# Side-chain replacements at the interface of a nanobody and a putative sigma-54 modulation protein

The target is a putative sigma-54 modulation protein from Fibrobacterota, or possibly one domain of it. The site lies mainly on two helices and a loop leading into the second. Every statement about binding here rests on computed structures and outcomes, and none on experiment.

Target sequence: MDVQISARHCTISDTLQDHLKEEVEALGKFYPNITSASIVLDRISDLSRHCEISLNVKGAVVVASADEENMGKAIDTALERAKVQLKKANEKQKAHQAEPVSNVTTPQ

Starting nanobody sequence: QVQLVESGGGLVQPRGSLRLSCAASGFTSKIFSISWYRQAPGKEREMVSTIYIFVGDINYSDSVKGRFTISRDNAKNTVYLHMNSLKPEDTAVYYCNAKVIASSPWGQGTQVTVSS

Predicted complex (target, then binder):
Amino acid sequence: MDVQISARHCTISDTLQDHLKEEVEALGKFYPNITSASIVLDRISDLSRHCEISLNVKGAVVVASADEENMGKAIDTALERAKVQLKKANEKQKAHQAEPVSNVTTPQ
Amino acid sequence: QVQLVESGGGLVQPRGSLRLSCAASGFTSKIFSISWYRQAPGKEREMVSTIYIFVGDINYSDSVKGRFTISRDNAKNTVYLHMNSLKPEDTAVYYCNAKVIASSPWGQGTQVTVSS
């Protein structure tokens, strides 16, 4: 998985960058075949920090973001939101294949 | 993979102080954050304070701001919650929780009772 991390109006340590790469790679537990990821960390103002996580999956992009009072919380919230979206997307894929025999659905 | 043990709870008088400890063991280098939560009888578990290890940021809930302080001892892999000006409404079981690479292990909890 290719992981790109960018910071706007702030700096981030090499240690934080390495940890974020590990966190995003671990999201593969919730959805197979994530090909790349982008993380944007932005200092919006003295009181607001932004984290956006974009995940390229087969034929789609999953985006999760958070605005919080500090960067640690923004990262934490964005990662949790990404995890929830990936789990939901994976469940939809499984449910799409499990139609009951008593129900007939017209293909689209 | 990461195990957490809380200690330091007990019975204390109003306006008193306690220090809680959350000792982490196992693969502690992967911990992103350590949080204190509390749960009073009949209430939902609520966040008290969080320390973000790699960024150094600290959050407090409004109910404890100015009274509680979170700190960390890297050498002991331990996070402390310094509780001052305690009130009866602070009575709860206090838990620590770690965020570790897509998992969130919990400790067993330590009881804090502020007498009324």

Residues are numbered sequentially along each chain, without an antibody numbering scheme. Each step modifies the working design, meaning the best so far.

## CDR1 and CDR2 against the helices

The first step is Y52L, in CDR2, where the binder's Tyr52 lies against the target's Gly72, Lys73 and Asp76. Computed binding goes down sharply. The variant has no reliable pose, perhaps because leucine cannot cover the helix surface exposed at the glycine as a flat ring does.

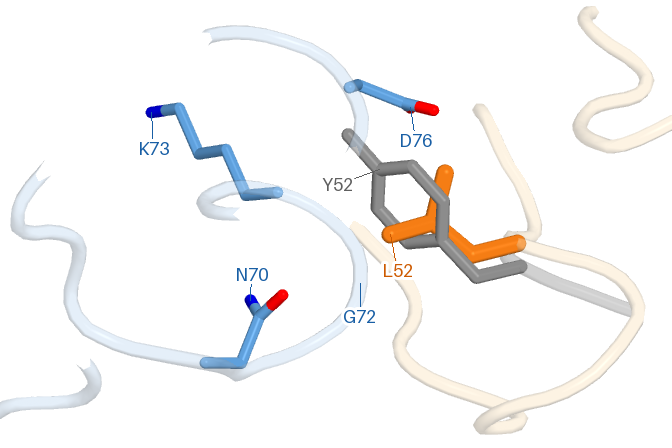
Y52L beside target Gly72, Lys73 and Asp76, with the old side chain gray, the new one orange and target residues blue. The close-ups each come from a single predicted structure, whose polar contacts are dashed; the description keeps to bonds found in a majority of the models.

In CDR1, F32L replaces a ring resting on the target's His19, Ile75 and Asp76. The predicted effect is strongly negative, and the binder cannot be placed with confidence. Leucine presumably gives up the ring's packing without offering polar bonds in return.

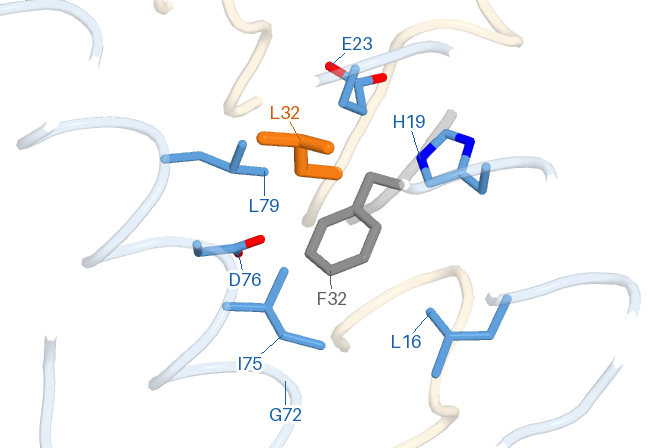
F32L near target His19, Ile75 and Asp76.

F32N exchanges the same ring for a small amide. Computed binding goes up, and this becomes the working design. Asn32 hydrogen-bonds to the target's His19 and Glu23, suggesting that this spot rewards polar partners. The binder's Ser33 also gains a hydrogen bond to target Asp76, and its Ile101 shifts from His19 to Leu27, although its Lys30 loses a salt bridge to Glu22.

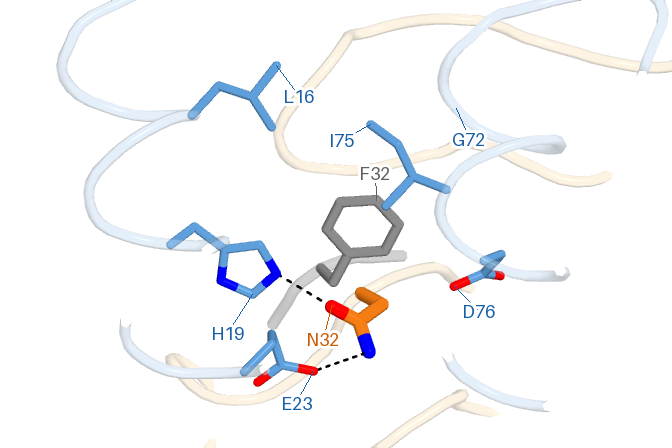
F32N with target His19, Glu23 and Asp76.

## CDR3 and the far end of CDR2

The binder's Ile101, in CDR3, contacts target Leu27 and Leu79, and its backbone hydrogen-bonds to Lys83. With I101E, computed binding falls steeply. The glutamate pairs with target Lys29 instead, and the binder's Ser33 loses its bond to Asp76. An exposed salt bridge seems poor compensation for hydrophobic packing.

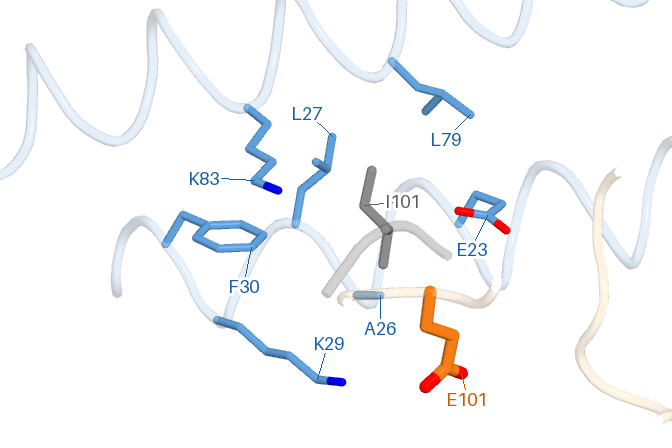
I101E among target Leu27, Lys29, Leu79 and Lys83.

The next step combines F54Y, V55L and I101R. The binder's Phe54 touches target Thr15 and His19, Val55 touches Leu16 and Gly72, and Ile101 sits on the two leucines. The predicted effect is large and negative. Tyr54 keeps its contacts, Leu55 trades Gly72 for Met71, and Arg101 leaves the leucines for a salt bridge with Glu22. That departure is a plausible cause, but it is not isolated.

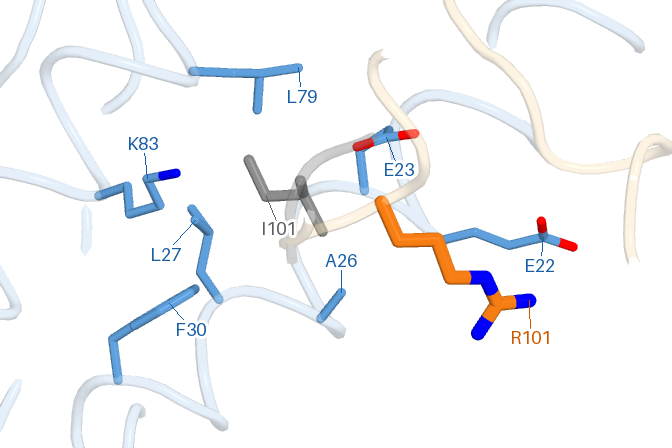
I101R with target Glu22, Glu23, Leu27 and Leu79.

N59Y alters a CDR2 asparagine that hydrogen-bonds to Glu69 and Asn70 in the target's loop. Computed binding goes far down. Tyrosine only grazes Glu69, so the bulky ring appears to forfeit both bonds for almost nothing.

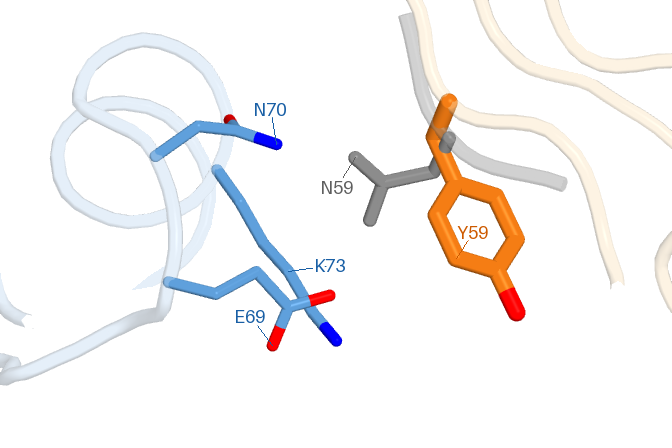
N59Y beside target Glu69 and Asn70.

I101L substitutes an isomer for the isoleucine on target Leu27 and Leu79. The predicted effect is positive, and the replacement is carried forward. Leu101 retains those contacts and the backbone bond, while also packing against Ala26, Phe30 and Lys83. Branching farther from the backbone probably lets it fit better between the helices.

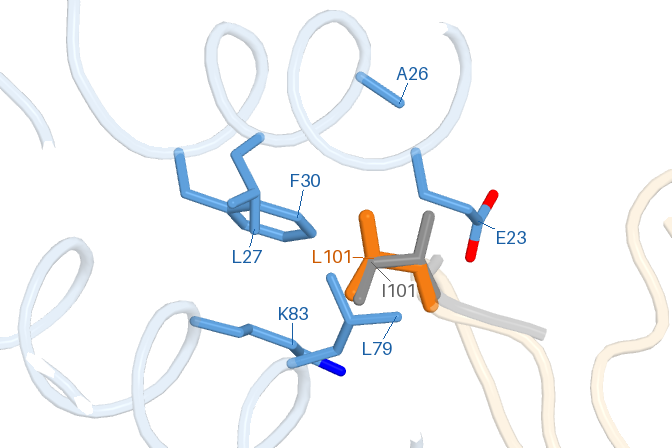
I101L amid target Ala26, Leu27, Phe30, Leu79 and Lys83.

## Around target His19 and Asp76

Y52R puts a positive charge in place of the ring covering target Gly72, Lys73 and Asp76. Computed binding drops heavily. Arg52 forms a salt bridge with Asp76, but the binder's Ser33 loses its bond to that residue, and its Asp57 loses one to the Met71 backbone. The new pairing seems to disturb a more useful arrangement.

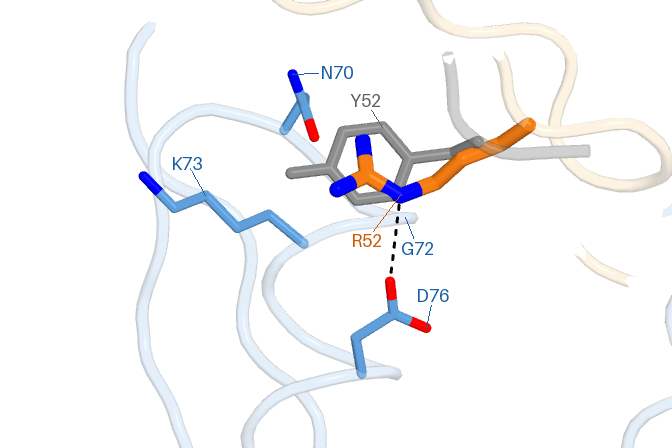
Y52R over target Gly72, Lys73 and Asp76.

N32K lengthens and charges the binder residue bonded to target His19 and Glu23. Here the predicted effect is markedly negative. Lysine makes a salt bridge with Glu23, yet the His19 hydrogen bond disappears, as do the bonds from binder Ser33 to Asp76 and binder Asn59 to Asn70. The longer chain may push the surrounding loops out of position.

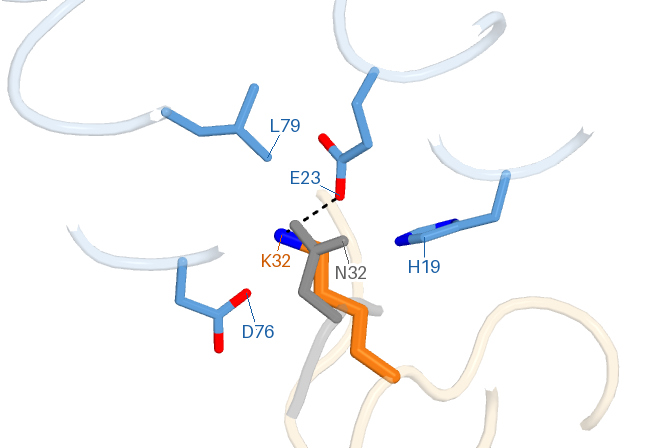
N32K near target His19 and Glu23.

Y52E, F54I and D57H then change CDR2 together. They remove the rings on the target's Gly72 and His19 patches, and an aspartate that touches Asn70 and bonds to the backbone of Met71 and Gly72. Computed binding goes down greatly, with no dependable pose. Glu52 might be repelled by target Asp76, though any of the three could contribute.

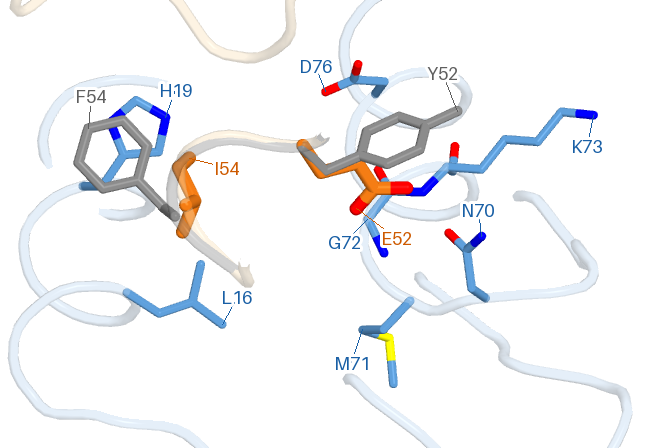
F54I and Y52E, laid onto the earlier design's pose, near target His19, Gly72 and Asp76.

On its own, F54L replaces the ring against target Thr15 and His19. The predicted effect is strongly negative. Leucine keeps His19 but exchanges Thr15 for Leu16. So modest a shift hardly explains the loss, although an aromatic face may suit the histidine better.

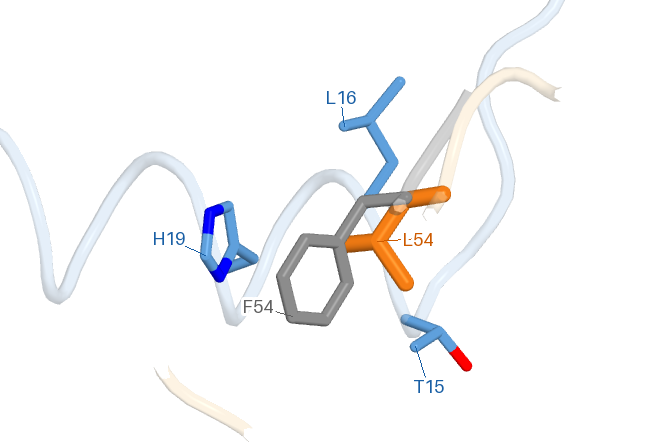
F54L with target Thr15, Leu16 and His19.

K99H concerns a CDR3 lysine that began in a salt bridge with target Asp76 but now scarcely reaches it. Computed binding rises, and the histidine joins the working design. His99 packs against Asp76 and hydrogen-bonds to both Asp76 and Glu80. A compact, rigid donor probably serves these acids better than a flexible chain.

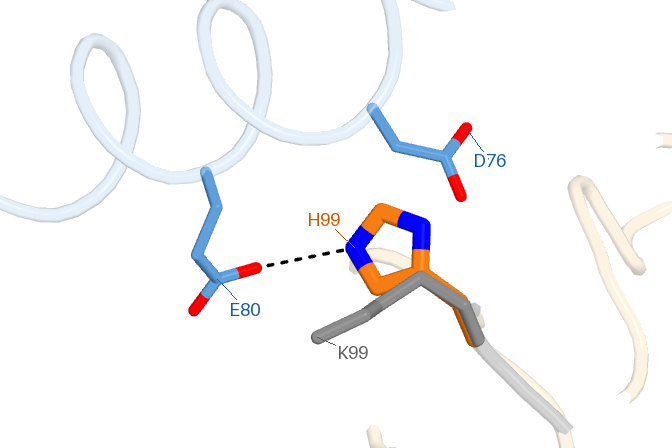
K99H beside target Asp76 and Glu80.

## The polar contacts of the three loops

D57T, H99N and A102E are made together. The binder's Asp57 bonds to the target backbone, His99 spans the two acids, and Ala102 merely brushes Phe30 and Lys83. The result is a large fall in computed binding. Thr57 loses the backbone bonds, Asn99 loses Glu80, and the binder's Asn32 loses Glu23. These losses may together outweigh a new salt bridge from Glu102 to target Lys29.

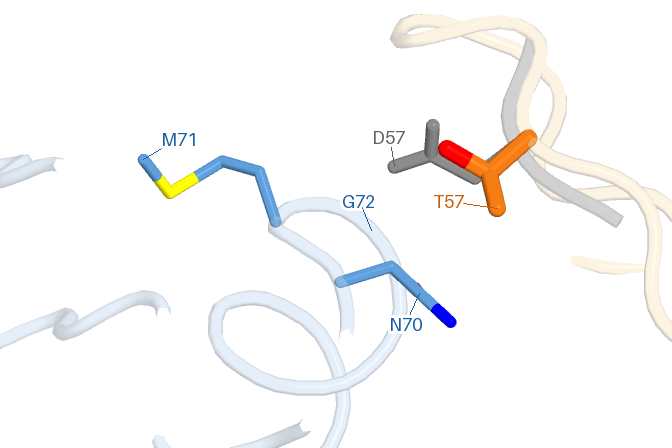
D57T near target Asn70, Met71 and Gly72.

Another step joins N32G, F54D and I58L. The binder's Asn32 bonds to target His19 and Glu23, Phe54 rests on Thr15 and His19, and Ile58 has only marginal contact with Asn70. The predicted effect is heavily negative, and no trustworthy pose emerges. Removing both partners of His19 is a likely, though unseparated, cause.

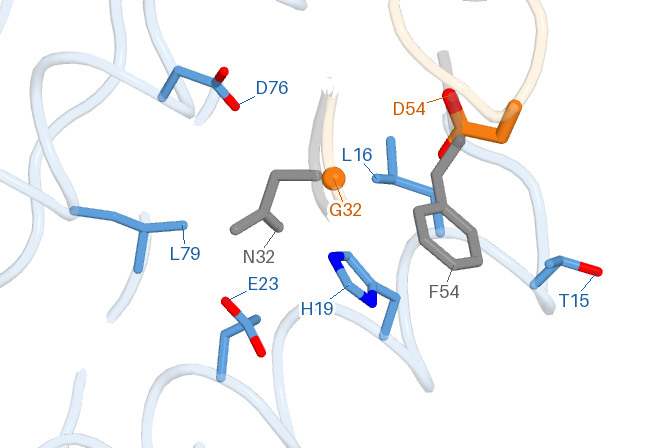
F54D and N32G, laid onto the earlier design's pose, near target Thr15, His19 and Glu23.

## CDR2 and its neighbours

Y52N places a small amide where tyrosine covers target Gly72, Lys73 and Asp76. Computed binding goes down sharply, leaving the pose uncertain. Asparagine is probably too small to cover this surface.

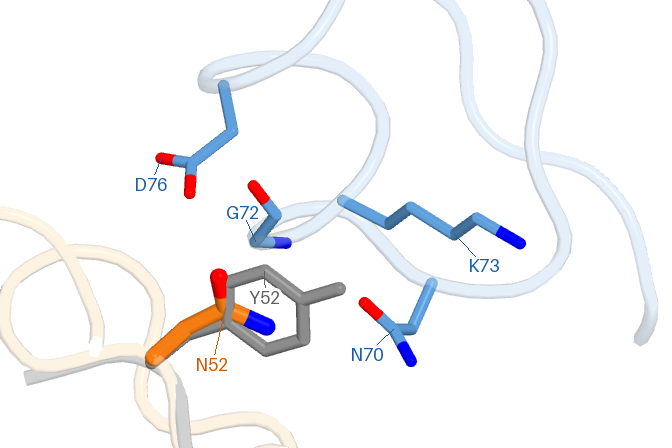
Y52N, laid onto the earlier design's pose, beside target Gly72, Lys73 and Asp76.

Y52H offers the same three target residues a smaller ring. Its predicted effect is also strongly negative. His52 keeps Gly72 and hydrogen-bonds to Asp76, but loses Lys73, while the binder's His99 gives up its own bond to Asp76. Ring size therefore seems to matter, and the histidines may compete for one acid.

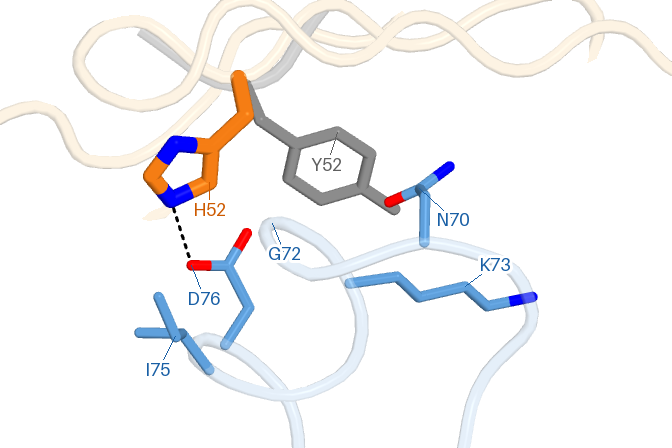
Y52H with target Gly72, Lys73 and Asp76.

S33R, N59Y and L101T span all three loops. The binder's Ser33 bonds to target Asp76, Asn59 bonds to Glu69 and Asn70, and Leu101 now packs on Glu23, Leu27, Leu79 and Lys83. Computed binding falls a long way. Arg33 pairs with Asp76, which loses the binder's Tyr52 and His99, while Tyr59 and Thr101 make only glancing contacts. N59Y is already unfavorable alone, so the others' share is unclear.

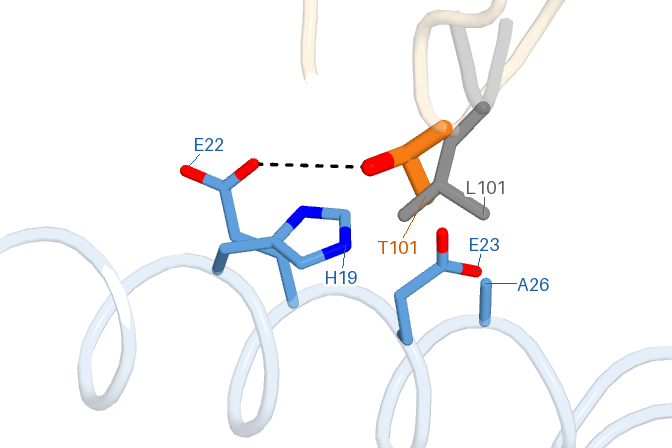
L101T, with the old binder laid onto the new pose, near target His19, Glu22, Glu23 and Ala26.

F54Y, V55T and N59D all fall within CDR2. Beforehand, the binder's Phe54 touches target Thr15 and His19, Val55 touches Leu16 and Gly72, and Asn59 bonds to Glu69 and Asn70. The predicted effect is positive, and all three are kept. Tyr54 and Thr55 preserve the packing while adding hydroxyl groups. Asp59 retains the Asn70 bond but sits near the like charge of Glu69. These contacts do not explain the gain, and no single replacement can be credited.

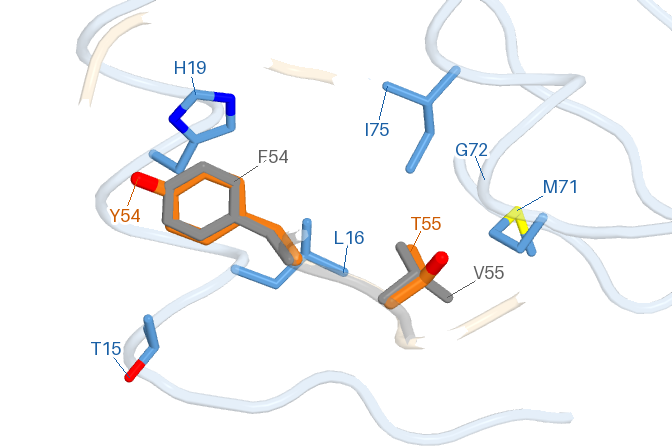
V55T and F54Y with target Thr15, Leu16, His19 and Gly72.

## What the target asks of a binder

The best design carries F32N, F54Y, V55T, N59D, K99H and I101L. Its computed binding is far above that of the start, and its interface is predicted with confidence.

Final nanobody sequence: QVQLVESGGGLVQPRGSLRLSCAASGFTSKINSISWYRQAPGKEREMVSTIYIYTGDIDYSDSVKGRFTISRDNAKNTVYLHMNSLKPEDTAVYYCNAHVLASSPWGQGTQVTVSS

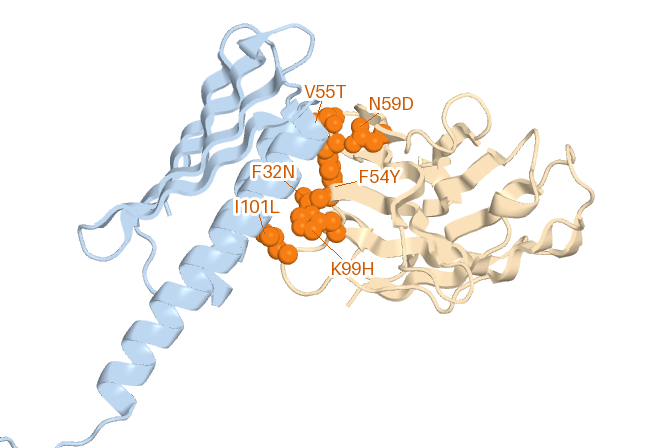
The final complex, with the target pale blue, the binder pale orange and side chains that differ from the start as orange spheres.

The predictions favor tyrosine at binder position 52, over target Gly72, Lys73 and Asp76, and an aromatic ring at 54, against Thr15 and His19. At 101 they favor leucine, reaching the target's Leu27 and Leu79.

Around this packing, they favor compact hydrogen-bonding side chains on the binder: asparagine at 32 for target His19 and Glu23, serine at 33 for Asp76, and histidine at 99 for Asp76 and Glu80. Aspartate at 57 meets the Gly72 backbone, and asparagine or aspartate at 59 meets Asn70. Valine and threonine both fit at 55. The evidence for 33, 55, 57 and Asp59 comes only from contacts and combined replacements.

The predictions argue against non-aromatic residues at 52 and 54, the smaller histidine ring at 52, leucine or lysine at 32, tyrosine at 59 and charge at 101. They also discourage trading existing contacts for a salt bridge, since every variant whose new side chain forms one has much lower computed binding.